The target is the FKBP-type peptidyl-prolyl isomerase domain of bovine FKBP9: GDFLRYHYNGTLLDGTFFDSSYSRNRTFDTYIGQGYVIPGIDEGLLGVCIGEKRRIVVPPHLGYGEEGRGNIPGSAVLVFDIHVIDFH

The starting binder is a nanobody, numbered sequentially along its chain rather than by an antibody scheme: QVQLQESGGGLVQAGGSLRLSCAASGTILKYYSVGWYRQAPGKERELVAGISPRGRTDYADSVKGRFTISRDNAKNTVYLQMNSLKPEDTAVYYCAVERGPITRNADEYDYWGQGTQVTVSS

Predicted complex (target, then binder):
Amino acid sequence: GDFLRYHYNGTLLDGTFFDSSYSRNRTFDTYIGQGYVIPGIDEGLLGVCIGEKRRIVVPPHLGYGEEGRGNIPGSAVLVFDIHVIDFH
Amino acid sequence: QVQLQESGGGLVQAGGSLRLSCAASGTILKYYSVGWYRQAPGKERELVAGISPRGRTDYADSVKGRFTISRDNAKNTVYLQMNSLKPEDTAVYYCAVERGPITRNADEYDYWGQGTQVTVSS
């Protein structure tokens, strides 16, 4: 059961929004624990249950590092609010 | 290096059909969500249809019942069958590997093809 379907909201530590699956009205479906997503999410979603809501706080070294990405600044702590819809 | 190549666009009369193809190299599409997007002149790009790694499909309300997304894993290709085309379907259509902002590698984030034009005349 390492394939998840979930919704997420991503914010910086100060609450500034950077992304959401809700804004696309579509779940994010991916394999977990296999390096397809940032290490903080890969590790943070281990052991989730269907229907679970989980907050994952990702330090920069487990996220996008000193360089950042797009609207995510360098050395950012990321906060993900995850709602697990399904897994296989 | 990931490359996506769209094909199958063209000019068609309203009510007609087209089948778009998105062939990939440098990645294996069955492991990722793949989406078809479209952008008409002066409008923002919008998701038309998506297919998940395990085959769940989603459609924009404007195309439900008319468009069908599918994947041929042996050919590493995703298709968009477009039936009952309307002039408002006129746009450049792009395929994309959907990784989202939480994907690990920057060079694996949201790969897009070059686009294929679909023009539907009245």

The site on the target includes a hydrophobic pocket formed by Y6, Y8, F28, I41, Y64 and F80. Around it lie the loops G35 to I38 and R69 to I72, the strand residues F18 and D19, and a charged stretch holding R24, R26 and D29, with F3, R5 and Y31 farther along the surface.

Every structure and binding outcome here is computed, not measured. Each trial edits the working design, the best binder so far, and is compared with it. At first that is the starting nanobody, which the modelling cannot place on the target with confidence.

Trial 1 makes P53Y and R54Q in CDR2. The predicted outcome is a loss of affinity. An aromatic ring replaces a rigid proline and a positive charge disappears, but neither version has a reliable pose, so contacts cannot explain the difference.

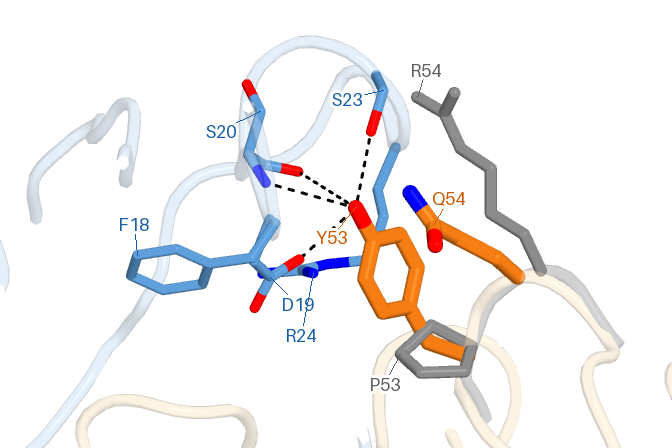
P53Y and R54Q near target F18, D19 and R24, with the old binder laid onto the new pose, old side chains in gray, new ones in orange and target residues in blue. These views use one predicted model apiece and draw its polar contacts as dashes; only those that persist from model to model count as bonds in the text.

Trial 2 pairs S52Q with P53W, and the binder is predicted to stick less tightly. Both edits add bulk to CDR2, yet the placement remains uncertain. The starting sequence stays as the working design.

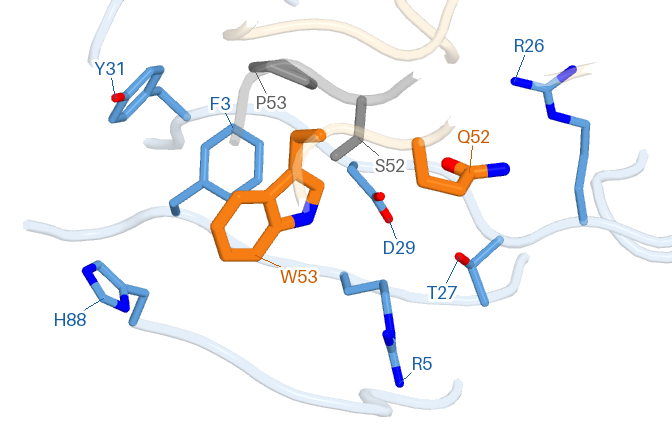
S52Q and P53W with target F3, R5, D29 and Y31.

Trial 3, Y32F in CDR1 with P101Y in CDR3, is a predicted improvement on the working design. A well-defined pose now appears. The binder's Y101 lies against target F18, D19 and the loop from R69 to I72. Its backbone hydrogen-bonds to D19, and its side chain to the backbone of N71. Tyrosine plausibly suits this spot by offering a broad ring with a polar tip. The binder's F32 makes no lasting contact, though the trial cannot separate the two contributions. Both edits are carried forward.

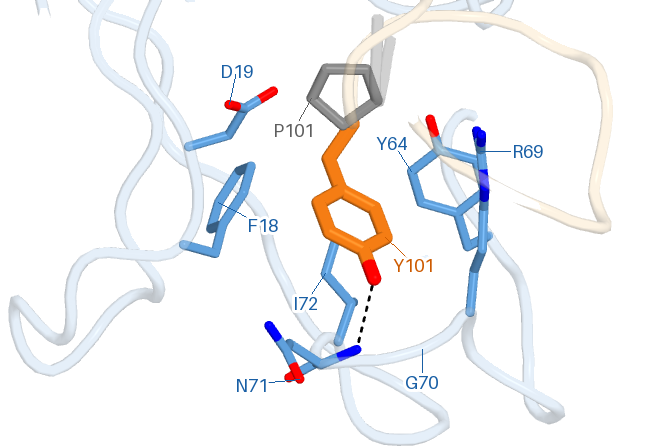
P101Y with target F18, D19 and the R69 to I72 loop.

Trial 4 makes G50E and R54V in CDR2, for a predicted loss of affinity. Beforehand, the binder's G50 just brushes target R26, and its R54 rests on target F3 and Y31. Afterwards the pose is uncertain. A glutamate near R26 looks attractive on charge alone, but it may not fit where glycine sat, or valine may be too short to replace the arginine.

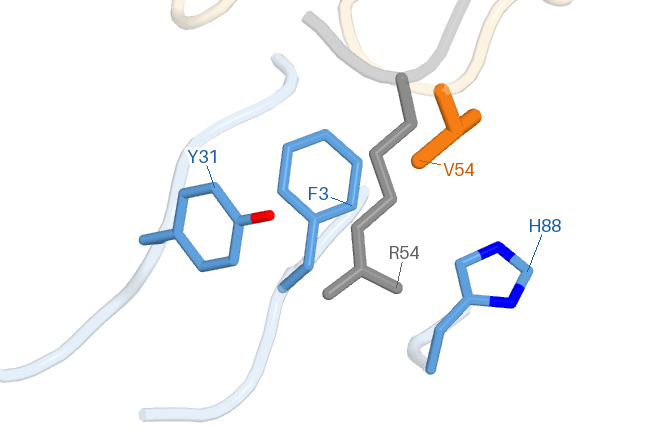
R54V with target F3, Y31 and H88.

In trial 5, G100K and T103R are expected to loosen the binder's grip. Its G100 had been grazing target Y8, D19 and Y64, while T103 packed against F28 and made a backbone hydrogen bond to Y64. With the edits, no dependable pose remains. Two long, charged side chains may be more than this close-fitting part of CDR3 can hold.

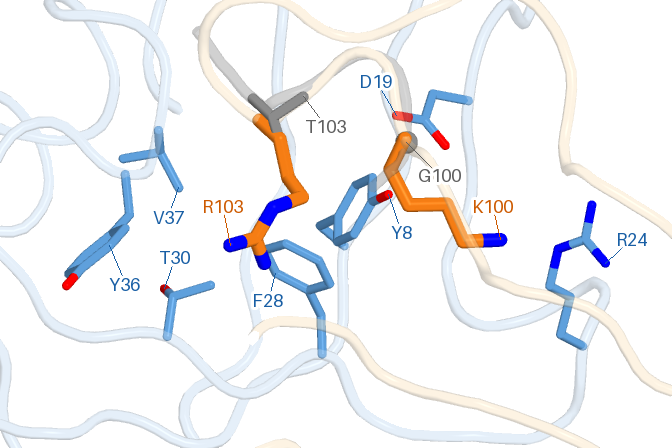
G100K and T103R with target Y8, D19, F28 and Y36.

Trial 6, R99F with I102F, is a predicted step back from the working design. The binder's R99 makes only glancing contact with target F28, but I102 sits in the pocket against Y6, Y8, F28, I41 and F80, with backbone hydrogen bonds to I38 and Y64. The edited binder cannot be placed reliably. Phenylalanine is hydrophobic too, so shape may be the problem, although R99F could also be responsible.

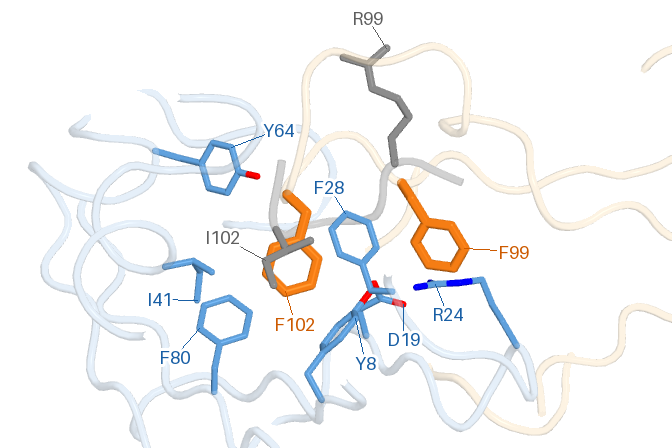
R99F and I102F with target Y8, F28, I41, Y64 and F80.

Trial 7 makes Y101I alone, and the predicted outcome is weaker binding. The tyrosine's contacts with target F18, D19 and the R69 to I72 loop give way to an uncertain pose. Isoleucine has neither a flat ring nor a hydroxyl to reach the backbone of N71, which suggests that hydrophobicity alone is not enough here.

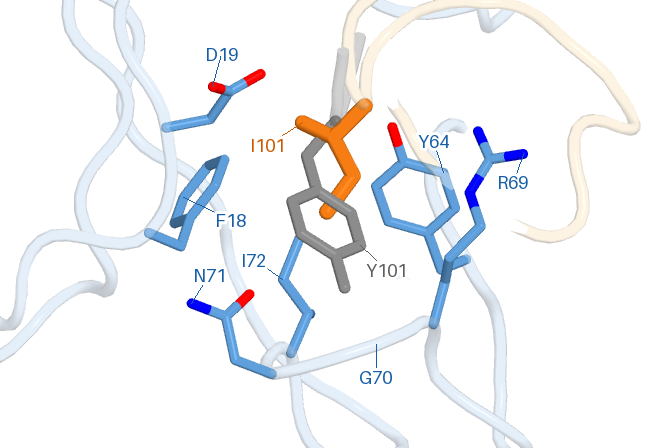
Y101I with target F18, D19, R69 and N71.

Trial 8 combines I102L and N105Y, and the modelled binder holds on less tightly. The binder's I102 had filled the pocket and N105 had made a backbone hydrogen bond to target R69, but the pose is now unresolved. Leucine has the same size as isoleucine with different branching, so the pocket may be selective about shape. The added bulk at 105 is an equally possible cause.

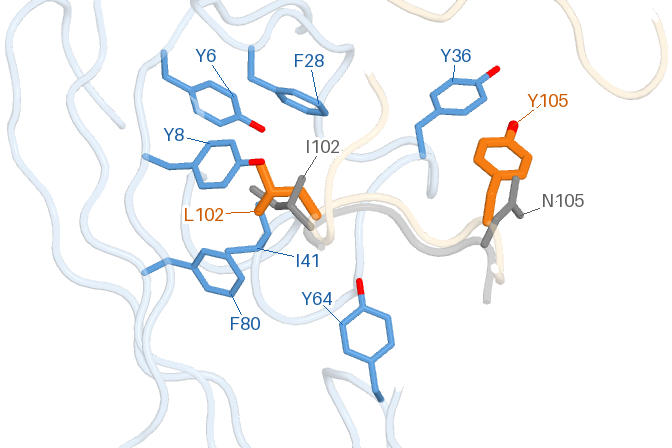
I102L and N105Y with target Y6, Y8, F28, Y36 and F80.

Trial 9, Y101R, is a predicted regression. Arginine might seem a partner for target D19, but it would also lie near target R69, and no clear pose emerges. Since both a hydrophobic and a charged replacement fall short, the likely requirement is tyrosine's combination of ring packing and hydrogen bonding.

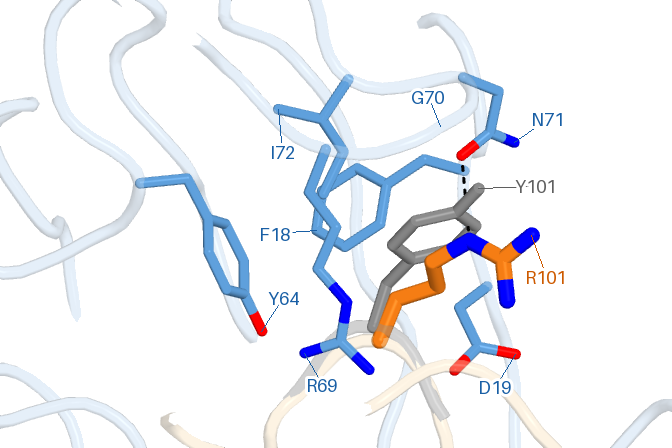
Y101R with target F18, D19, R69 and N71.

Trial 10 makes L29F in CDR1. The predicted outcome is a large gain of affinity. Neither leucine nor phenylalanine touches the target steadily, so direct contact does not explain it. Elsewhere, the binder's F32 now packs against target Y36, and its E98 forms a salt bridge with target R24. The larger side chain may act indirectly, by settling the binder's own loops. L29F joins the working design.

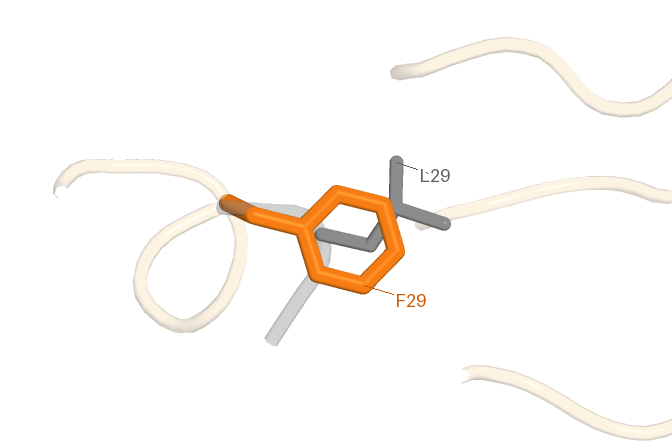
L29F, with no target residue close enough to be drawn.

In trial 11, Y31K and R54Y are predicted to make the binder stick less well. The binder's Y31 had touched target Y31 and Y36, whereas lysine keeps only Y36. At binder position 54, tyrosine retains target F3 and adds H88, but gives up arginine's salt bridge with D2 and hydrogen bond to target Y31. The binder's E98 also loses a salt bridge with target R26. These losses apparently outweigh the gains, which include a hydrogen bond from binder T103 to target R69.

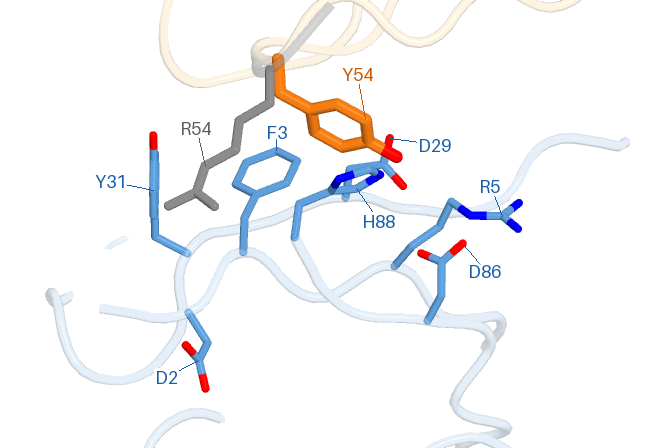
R54Y with target D2, F3, Y31 and H88.

Trial 12, S52H with D58E, falls behind the working design in predicted binding. At binder position 52, histidine adds a hydrogen bond to target D29, which serine only packed against. At 58, glutamate keeps the salt bridge with target R26 and adds packing. The contacts look richer and do not account for the outcome, so both edits are left behind.

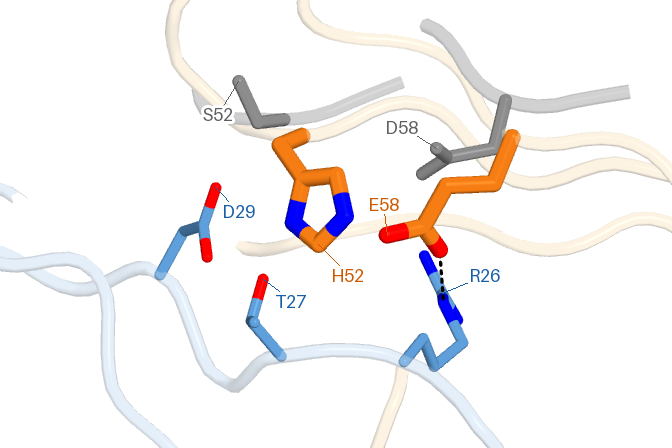
S52H and D58E with target R26, T27 and D29.

Trial 13 makes I102W alone, with a large predicted loss of affinity. Isoleucine's fit among target Y6, Y8, F28, I41 and F80 is replaced by an uncertain pose. Here the loss belongs to position 102. Tryptophan is probably too big, consistent with a pocket that needs a particular size and shape.

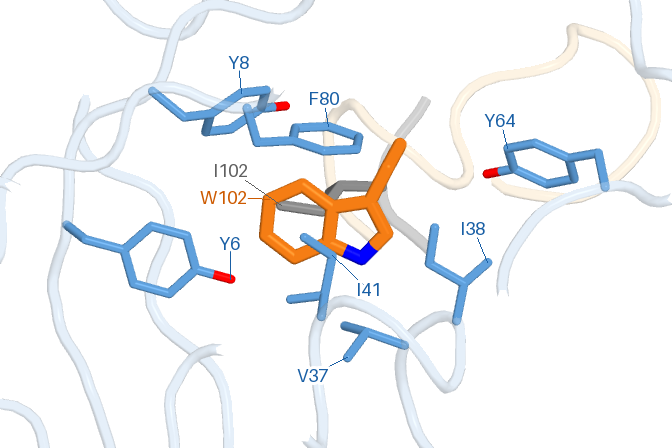
I102W with target Y6, Y8, I41, Y64 and F80.

Trial 14 pairs S52H with R104N, and the binder is expected to stick less tightly. Its H52 again hydrogen-bonds to target D29, and T103 gains a hydrogen bond to target R69. The binder's R104 had lain along target G35, V37 and P39. Asparagine keeps the backbone hydrogen bond with Y36, packs against that residue and bonds to the backbone of G35, but no longer covers V37 or P39. Losing arginine's long packing surface may be the cost, though the edit is not tested alone.

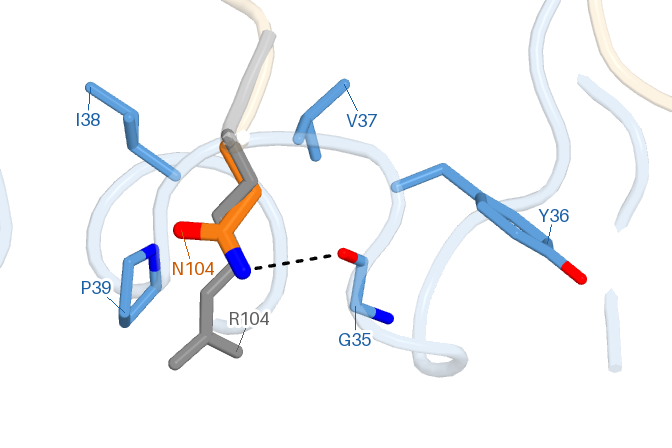
R104N with target G35, Y36, V37 and P39.

Trial 15, S33D with I102R, is a large predicted regression. The binder's S33 had lightly touched target R26 and D29, and I102 had occupied the pocket. Now the binder has no settled position. Burying a charge among aromatic rings is likely to be costly, and the new aspartate may also be repelled by target D29.

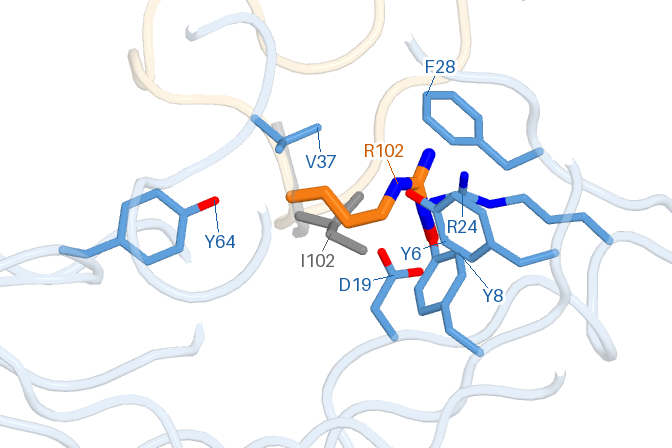
I102R with target Y6, Y8, F28 and Y64.

Trial 16 makes S52F and P53A, and predicted affinity drops sharply. The binder's S52 had packed against target D29 and its P53 against F3, but the edited binder has no trustworthy pose. Phenylalanine offers the aspartate no conventional hydrogen bond, and alanine removes proline's restraint on the loop. Either could unsettle CDR2.

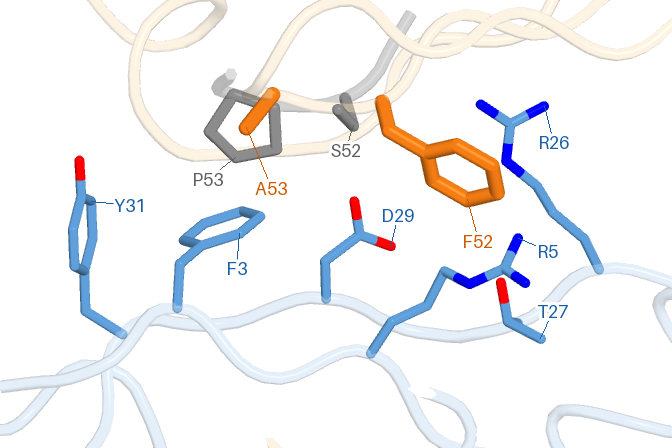
S52F and P53A with target F3, R26, D29 and Y31.

In trial 17, P53Q and R56K are predicted to make the binder stick far less tightly. Besides P53's contact with target F3, the working design has R56 hydrogen-bonded to target T27, salt-bridged to D29 and lying against R5 despite their like charges. The edits leave the pose uncertain. Lysine keeps the charge but lacks arginine's flat, multiply bonding tip, and the missing proline may matter as well.

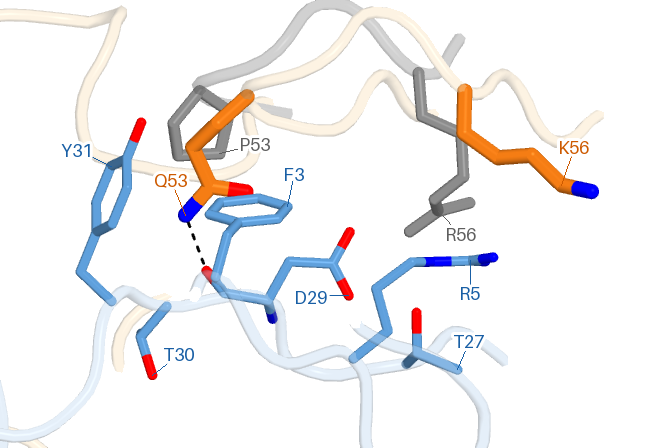
P53Q and R56K with target F3, R5, T27 and D29.

Trial 18, R56Y with G100D, is a large predicted setback, although a pose survives. The binder's Y56 packs against target R5 and H88 and hydrogen-bonds to H88, but the links from this position to T27 and D29 are gone. Its D100 touches target F28 and brings a negative charge close to target D19. Binder S52 gains a hydrogen bond to D29, while F32, L47 and E98 lose their packing on target Y36, R26 and F28 respectively. As lysine at 100 also came with a loss, that position may have little room for a side chain of either charge.

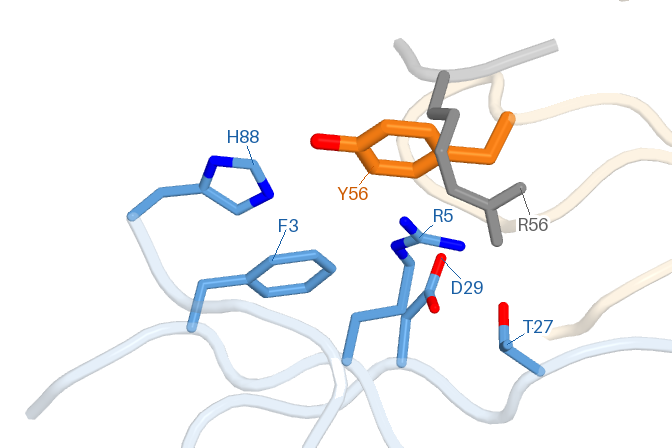
R56Y with target R5, T27, D29 and H88.

Trial 19 makes V34T and S52H. The predicted outcome is a large gain of affinity. The binder's T34 just reaches target R26, where valine had no steady contact, and H52 hydrogen-bonds to target D29. Binder E98 trades packing on target F28 for R24, while T103 and the backbone of E108 gain hydrogen bonds to target R69. S52H accompanied predicted losses in trials 12 and 14, so its bond to D29 is no guarantee. The gain may come from V34T subtly repositioning the loops or from the combination. Both edits are kept.

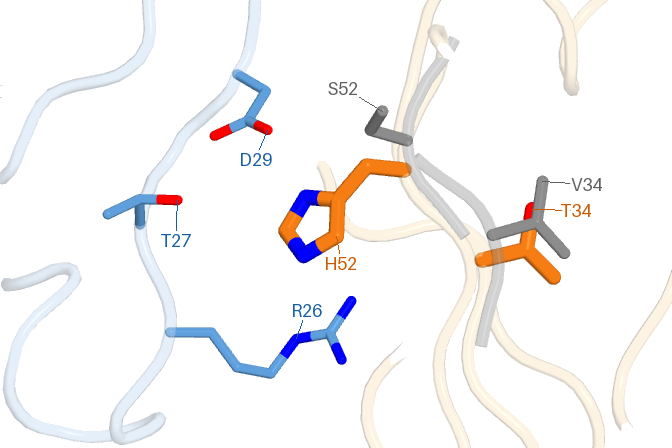
V34T and S52H with target R26, T27 and D29.

The best design overall carries L29F, Y32F, V34T, S52H and P101Y. It has a confidently modelled interface and is predicted to bind far better than the start: QVQLQESGGGLVQAGGSLRLSCAASGTIFKYFSTGWYRQAPGKERELVAGIHPRGRTDYADSVKGRFTISRDNAKNTVYLQMNSLKPEDTAVYYCAVERGYITRNADEYDYWGQGTQVTVSS

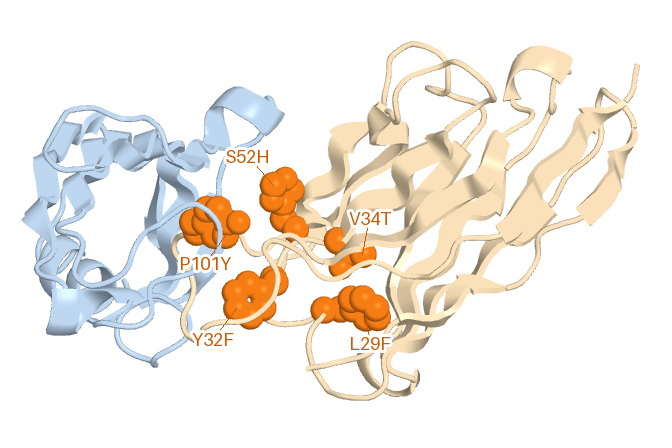
The whole final complex, with the target in pale blue, the binder in pale orange and side chains that differ from the start as orange spheres.

The predictions favor a binder anchored by CDR3. They favor isoleucine at 102 in the target's hydrophobic pocket, and tyrosine at 101 against target F18, D19 and the R69 to I72 loop. These two positions have the support of single edits. Paired edits suggest, less firmly, keeping glycine at 100, a compact threonine at 103 and a long arginine at 104 along the target's G35 to P39 stretch.

Around that anchor, the favored design matches charges: binder D58 and E98 meet target R26, and binder D110 meets target R24. CDR2 offers a hydrogen-bonding histidine at 52 to target D29, with P53 and R54 against target F3 and R56 against target R5. In CDR1, the binder's aromatic residues 31 and 32 cover target Y36, while F29, and possibly T34, appear to help indirectly.

The predictions argue against bulk or charge in the pocket, replacing the tyrosine at 101, and adding an acid beside target D19. They also advise caution with seemingly conservative swaps and with removing the CDR2 proline or arginines, since an edit that adds a contact can still come with weaker predicted binding.